# Reading a minibinder interface on dynein axonemal light chain 1

The binder covers a surface near the N-terminus of dynein axonemal light chain 1: an exposed strand, its flanking loops and part of a helix. This 69-residue minibinder pairs its first strand with the target's strand and lays its helix alongside. All structures and binding effects here come from computation rather than measurement.

Target sequence: MEAVGDTLEELWISYNFIEKLKGIHVMKKLKILYMSNNLVKDWAEFVKLADLPCLEDLVFVGNPLEEKHSAENNWIEEATKRVPKLKKLDGTPVIKEDEEEEN

Starting binder: GKVLNVQARFRDKKGRSITAIARVVYEDGSPEFYFDYLEFRGVTPSMLAFLRKAYRELVALIRILMNMQ

Predicted structure:
């Protein structure tokens, strides 16, 4: 099994045609992932990002999934519930210490 | 043809880093790699080993990313 995740810490793959995130879990040291303007449309794909133990900073704006939920005014809330370790999403710090117990 | 744009930063145990900016062009299953930028300073045996490891990781990463699109 080839190790692709031993040293990779930052990945910028914005403006590609990515639809699926199969295999992302091997990037065990990845802290920063910028993948704006791709073609991810399903929560089933997005939740694979929760398998990244070190991921802190995600840029996802411009994917169909984000566009749909931004139009519904719930993108940040729904994304951070599914990947709770994020510290930053689409350039904005994530503040959520109180929401999971109240909601 | 299909294109995959990748910028990746690798870090070793000593805190050194290598940043690669690459464009992969593939048509009819024959990928071609274009490295737009590769930065490192000083060349020692340990740096060459790290460079080789980072390159292998980059190639494996590109293969994974190609399967994502």
């Amino acid at each position: 099994m080839e190790a692709v995740g031993d040293t990779l810490e930052e990945l910028w793959i914005s403006y590609n045609f990515i639809e699926k995130l199969k295999g992302i879990h091997v990037m065990k040291k990845l802290k920063i992932l910028y993948m704006s303007n791709n073609l991810v449309k399903d929560w089933a794909e997005f939740v694979k990002l929760a398998d990244l133990p070190c991921l802190e900073d995600l840029v996802f704006v411009g994917n169909p999934l984000e566009e749909k939920h931004s139009a519904e005014n719930n993108w940040i809330e729904e994304a951070t519930k599914r990947v709770p370790k994020l510290k930053k999403l689409d350039g904005t710090p994530v503040i959520k210490e109180d929401e999971e117990e109240e909601n | 043809g299909k294109v995959l744009n990748v910028q990746a930063r690798f870090r070793d145990k000593k805190g050194r880093s290598i940043t690669a900016i690459a464009r992969v062009v593939y048509e009819d299953g024959s990928p071609e790699f274009y490295f737009d930028y590769l930065e490192f300073r000083g060349v020692t045996p340990s740096m060459l080993a790290f460079l080789r490891k980072a390159y292998r990781e980059l190639v494996a990463l590109i293969r994974i990313l190609m399967n994502m699109q």

Each design is compared with the parent sequence, the best variant so far. Residues belong to the binder unless identified as the target's.

## 1. E57D

Problem: Is E57D affinity-enhancing, affinity-reducing or affinity-neutral?

Solution: Affinity-neutral, by prediction. From the helix, E57 hydrogen-bonds to target T7. The shorter aspartate does too, adding bonds to the backbone of target G5 and D6, while K53 and I64 lose some packing. These changes may offset each other. The parent sequence stays.

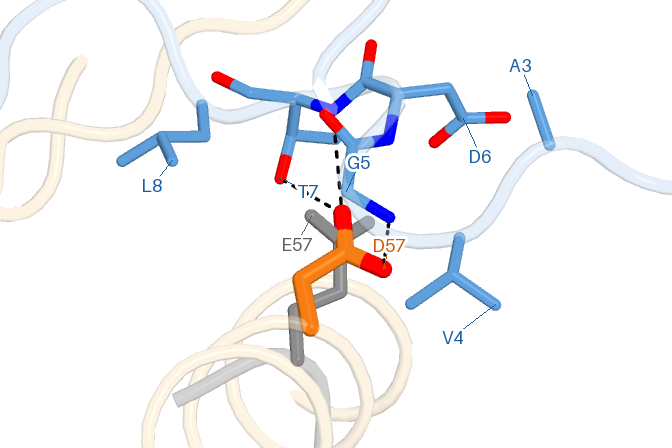
E57D beside target G5, D6 and T7, with the old side chain gray, the new one orange and target residues blue. Here and below, any dashes link polar atoms that lie close in one sampled model; the text goes by what most predictions agree on, which may be fewer bonds.

## 2. V6I, A60E, I64L

Problem: How do V6I, A60E and I64L affect recognition of the target?

Solution: Predicted recognition is essentially the same. On the strand, I6 only grazes target I13, which valine rests against. On the helix, E60 still meets target V4, while L64 keeps target G23 but loses V4. None is carried forward.

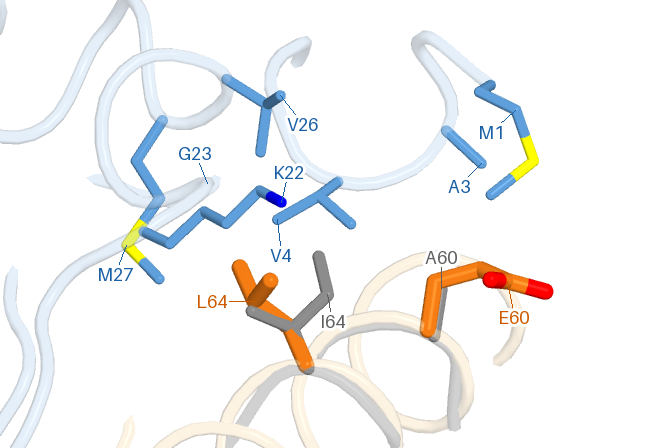
I64L and A60E near target V4 and G23.

## 3. Q7A

Problem: Should I worry about what Q7A does to binding?

Solution: No, it is predicted to enhance binding. Alanine keeps glutamine's backbone pairing and packing with target W12, so the long polar side chain seems dispensable, though the contacts do not clearly explain the gain. Q7A enters the parent sequence.

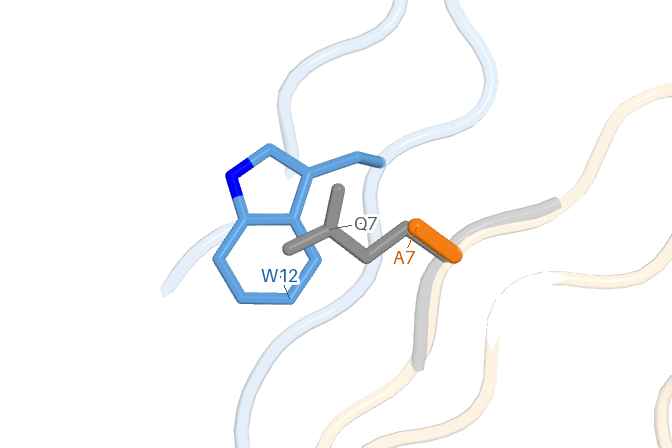
Q7A beside target W12.

## 4. F50H, E57S, I64E

Problem: Do F50H, E57S and I64E change the stability of the association?

Solution: Yes, the modelled association becomes far less stable. H50 loses target T7, S57 gives up glutamate's hydrogen bonds to the target's D6–L8 loop, and E64 leaves target G23. The helix probably loosens its hold, but no substitution can be blamed alone. The parent sequence stays.

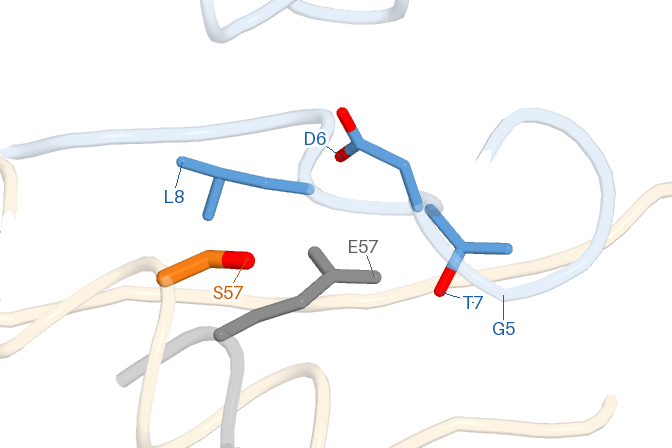
E57S beside target G5, D6, T7 and L8.

## 5. A7M, Q69H

Problem: What are A7M and Q69H likely to do to binding?

Solution: They are predicted to diminish it greatly. M7 keeps the contacts with target W12. At the binder's tip, H69 still touches target F17 and I18 but lacks glutamine's hydrogen bond to the F17 backbone. So small a change does not explain the drop. Neither is kept.

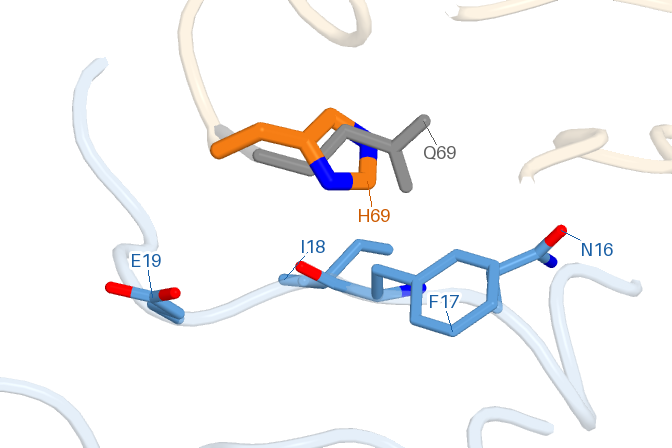
Q69H beside target F17 and I18.

## 6. L61Y

Problem: How would you categorise L61Y's effect on affinity?

Solution: Strongly affinity-reducing, as computed. Leucine sits against the hydrophobic target residues L8, L11 and M27. Tyrosine reaches target G5 and V26 but loses L11, and farther along the helix M68 loses its backbone hydrogen bonds. The bulky ring probably displaces the helix. Leucine stays.

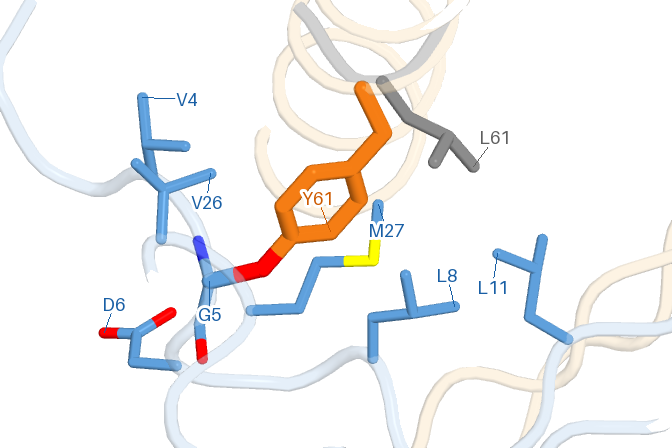
L61Y among target G5, L8, L11, V26 and M27.

## 7. R11T, K53T

Problem: Can you help me understand how R11T and K53T affect recognition?

Solution: Predicted recognition suffers. T11 keeps the strand's backbone bond to target T7 but loses arginine's salt bridges to target E9 and E10. On the helix, T53 no longer reaches target T7. Either shortened side chain could be responsible, and neither is kept.

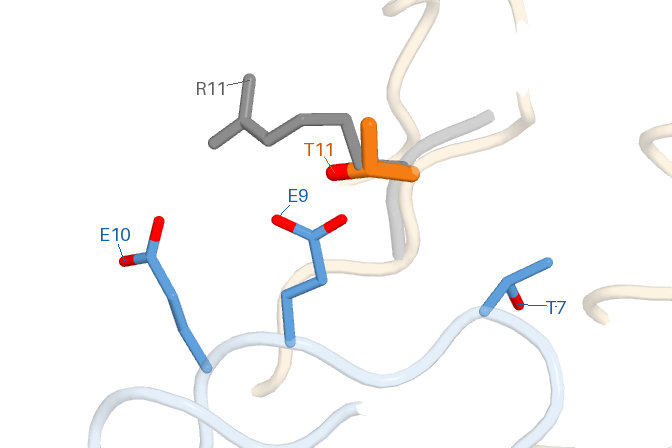
R11T beside target T7, E9 and E10.

## 8. R11Y

Problem: Is R11Y any cause for concern?

Solution: No, it seems to leave predicted binding alone. Tyrosine gives up the salt bridges, yet lies against target E9 and E10, hydrogen-bonds to E10 and preserves the backbone pairing. Positive charge therefore appears optional here. The parent sequence retains R11.

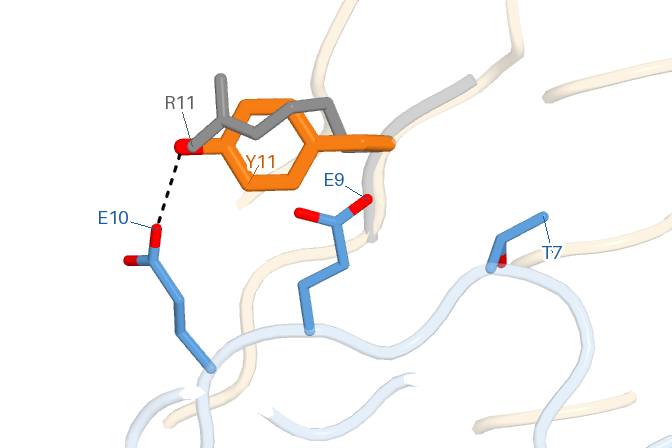
R11Y beside target T7, E9 and E10.

## 9. V6F, Q69L

Problem: Do V6F and Q69L make the association more or less stable?

Solution: More stable, by prediction. F6 only brushes target L11, W12 and I13, whereas valine rests against I13. L69 loses the hydrogen bond to target F17 but stays against F17 and I18. Leucine may suit these nonpolar neighbours, though neither substitution is isolated. Both join the parent sequence.

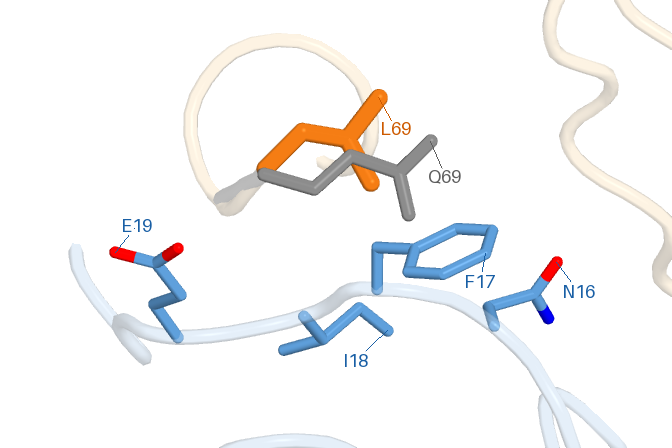
Q69L beside target F17 and I18.

## 10. F6V, A7Q, N67E

Problem: What should I expect from F6V, A7Q and N67E?

Solution: Weaker predicted binding. V6 settles back against target I13, Q7 keeps the pairing with target W12, and helix position 67 has no lasting target contact before or after. The design reverses two substitutions from earlier gains, but its contacts do not explain the decline. The parent sequence stays.

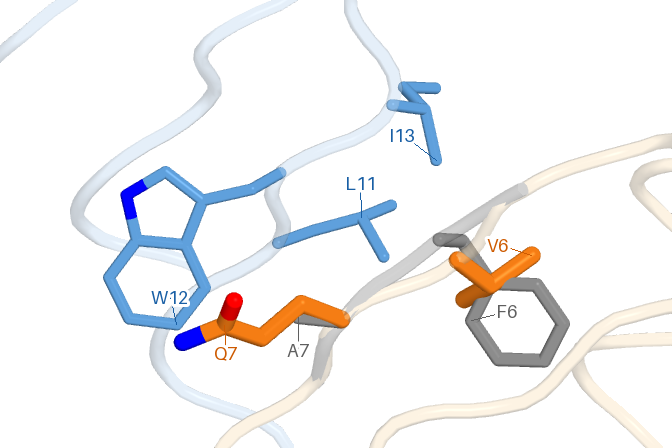
A7Q and F6V along target L11, W12 and I13.

## 11. M68R

Problem: Does M68R enhance affinity, reduce it or leave it unchanged?

Solution: It sharply reduces predicted affinity. Methionine nestles among target I18, K20, L21 and I24, with backbone bonds to target E19 and K20. Arginine trades all this for contact and a salt bridge with E19, and neighbouring L69 loses its packing. A charged group probably cannot settle into this largely hydrophobic site. Methionine stays.

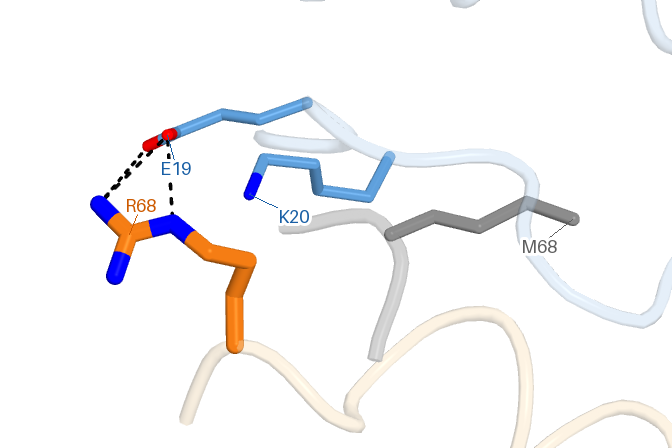
M68R near target E19 and K20, with the old binder overlaid on the new pose.

## 12. L61A

Problem: What effect does L61A have on recognition?

Solution: Predicted recognition suffers greatly. Leucine presses against target L8 and L11, whereas alanine only skims target L8 and M27. L65 picks up target L11 and M27, apparently without compensating. Together with L61Y, this suggests a site that needs a medium-sized hydrophobic side chain. Leucine stays.

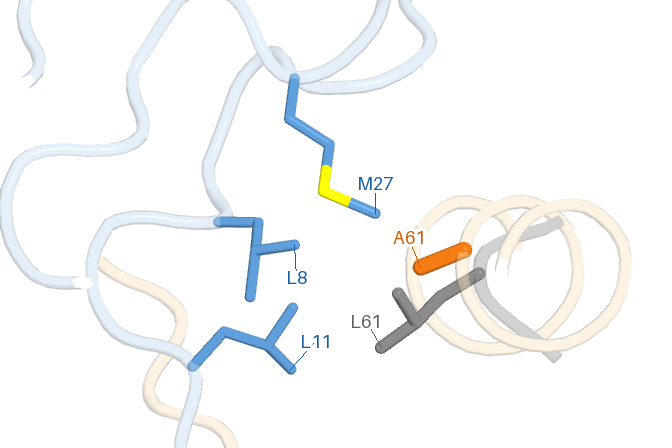
L61A among target L8, L11 and M27.

## 13. A7Q, D28P, L69Q

Problem: Should I be concerned about A7Q, D28P and L69Q?

Solution: No, together they are expected to enhance binding. Q69 regains its hydrogen bond to the backbone of target F17, Q7 holds target W12, and F6 now rests against target I13. P28 has no lasting target contact but might stiffen its loop. The credit cannot be divided, and all three enter the parent sequence.

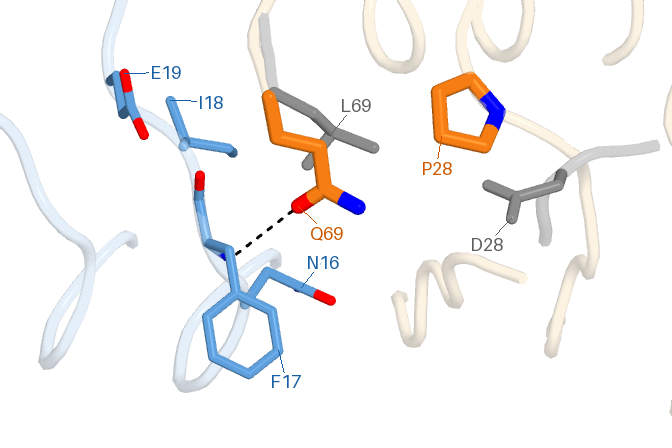
L69Q and D28P, shown with target F17 and I18.

## 14. F6V, Q7E, L51A

Problem: Do F6V, Q7E and L51A alter the association's stability?

Solution: No, computed stability is about the same. V6 still meets target I13, E7 still pairs with target W12, and helix position 51 makes no sustained target contact either way. Phenylalanine seems unnecessary at position 6 in this combination. The parent sequence stays.

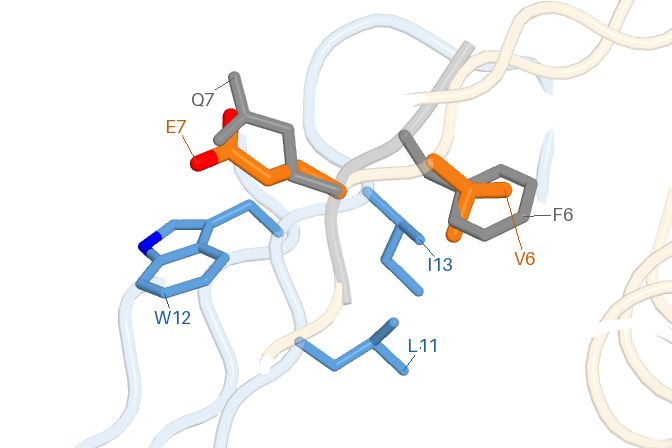
Q7E and F6V along target L11, W12 and I13.

## 15. N5Q

Problem: What is N5Q likely to do to binding?

Solution: Likely nothing, the prediction says. This strand position hydrogen-bonds to target N16 through its backbone, which may be why a longer side chain makes little difference. N5 stays.

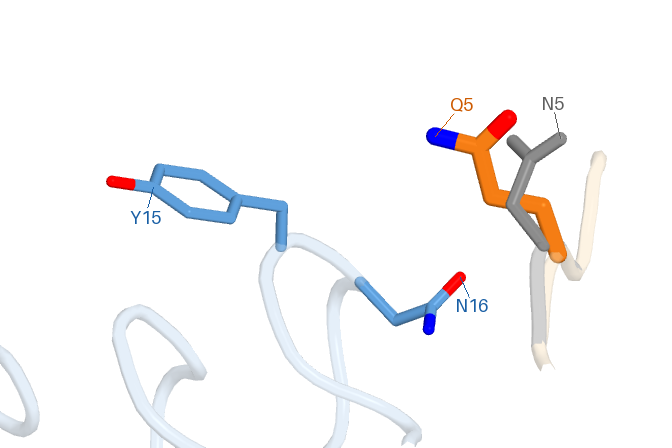
N5Q beside target Y15 and N16.

## 16. Q7E, Y55K

Problem: Are Q7E and Y55K together affinity-enhancing, affinity-reducing or affinity-neutral?

Solution: Affinity-neutral, as modelled. E7 stops packing against target W12 but keeps the backbone bond, which may matter more. Helix position 55 has no stable target contact as tyrosine or lysine. Neither is kept.

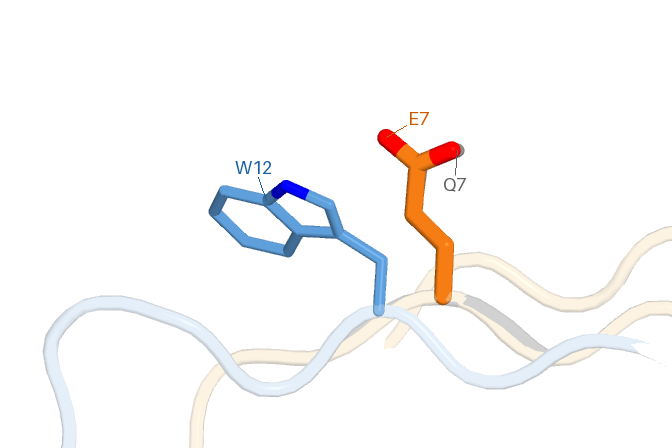
Q7E beside target W12.

## 17. Q7L

Problem: Could you explain how Q7L affects recognition?

Solution: Predicted recognition looks unchanged. Like glutamine, leucine lies against target W12 and pairs with its backbone, so extra hydrophobicity seems to add little here. The parent sequence keeps Q7.

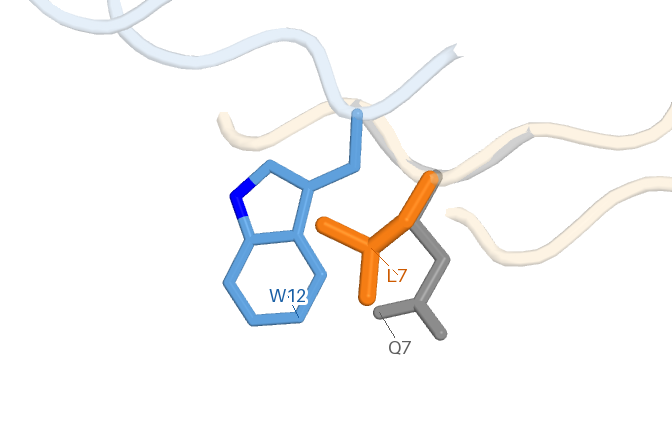
Q7L beside target W12.

## 18. L4R, A8T, R11P

Problem: Should L4R, A8T and R11P worry me?

Solution: Yes, binding is predicted to be far worse, and the binder cannot be placed reliably, so its new contacts are unknown. In the parent sequence, L4 and A8 only graze the target, while R11 pairs with the backbone of target T7. Proline lacks an amide hydrogen and could disrupt strand pairing, though the other substitutions may contribute. None is kept.

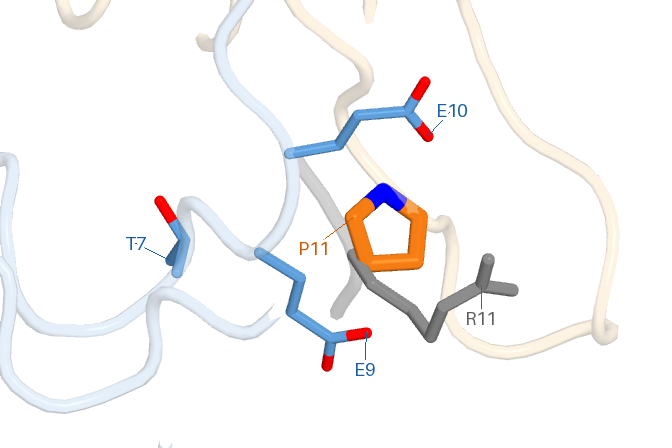
R11P, shown with target T7, E9 and E10.

## 19. F6R, I64M

Problem: Do F6R and I64M affect how stable the association is?

Solution: Yes, it is predicted to become much less stable. R6 only skims target W12 and I13, losing phenylalanine's firmer contact with I13. M64 leaves target V4 and G23 for target M27, which L61 no longer touches. Charge beside a nonpolar surface, rearranged helix packing or both may be responsible. The parent sequence stays.

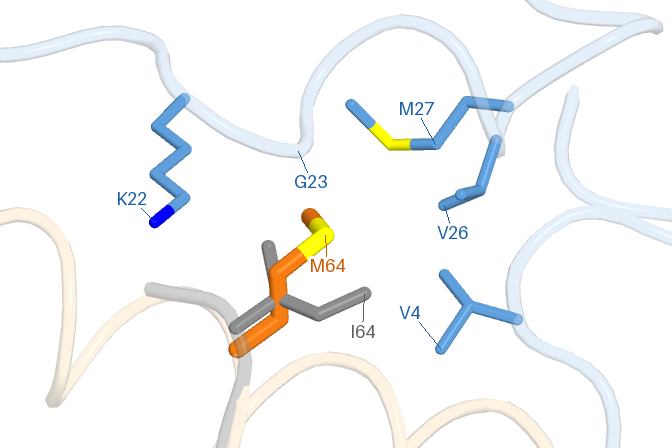
I64M near target V4, G23 and M27.

## What the target wants from a binder

Design 13 ranks best overall, with a confidently modelled interface and far better predicted binding than the start. It differs from the start only by V6F and D28P, neither of which is tested alone.

Final binder: GKVLNFQARFRDKKGRSITAIARVVYEPGSPEFYFDYLEFRGVTPSMLAFLRKAYRELVALIRILMNMQ

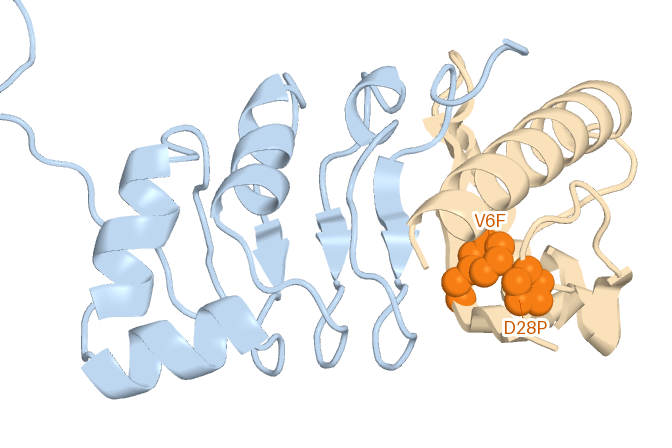
The whole final complex, with the target pale blue, the binder pale orange and the side chains that differ from the start as orange spheres.

The predictions favor a strand whose backbone, at positions 7, 9 and 11, pairs with the target from W12 to T7. Its side chains have some freedom: position 6 accepts valine or phenylalanine beside target I13, position 7 accepts alanine, glutamine, glutamate or leucine, and position 11 accepts arginine or tyrosine.

On the helix, they most clearly favor a leucine-sized hydrophobic residue at 61, against target L8, L11 and M27, and methionine at 68, among target I18, L21 and I24. Combined substitutions also support an acidic residue at 57 to hydrogen-bond with the target's G5–L8 loop, F50 and K53 beside target T7, isoleucine or leucine at 64, and glutamine or leucine at 69.

The predictions argue against a much larger or smaller residue at 61 and against arginine at 68. With less certainty, they also disfavor proline in the pairing strand, arginine at 6, glutamate or methionine at 64, and the combination of M7 with H69.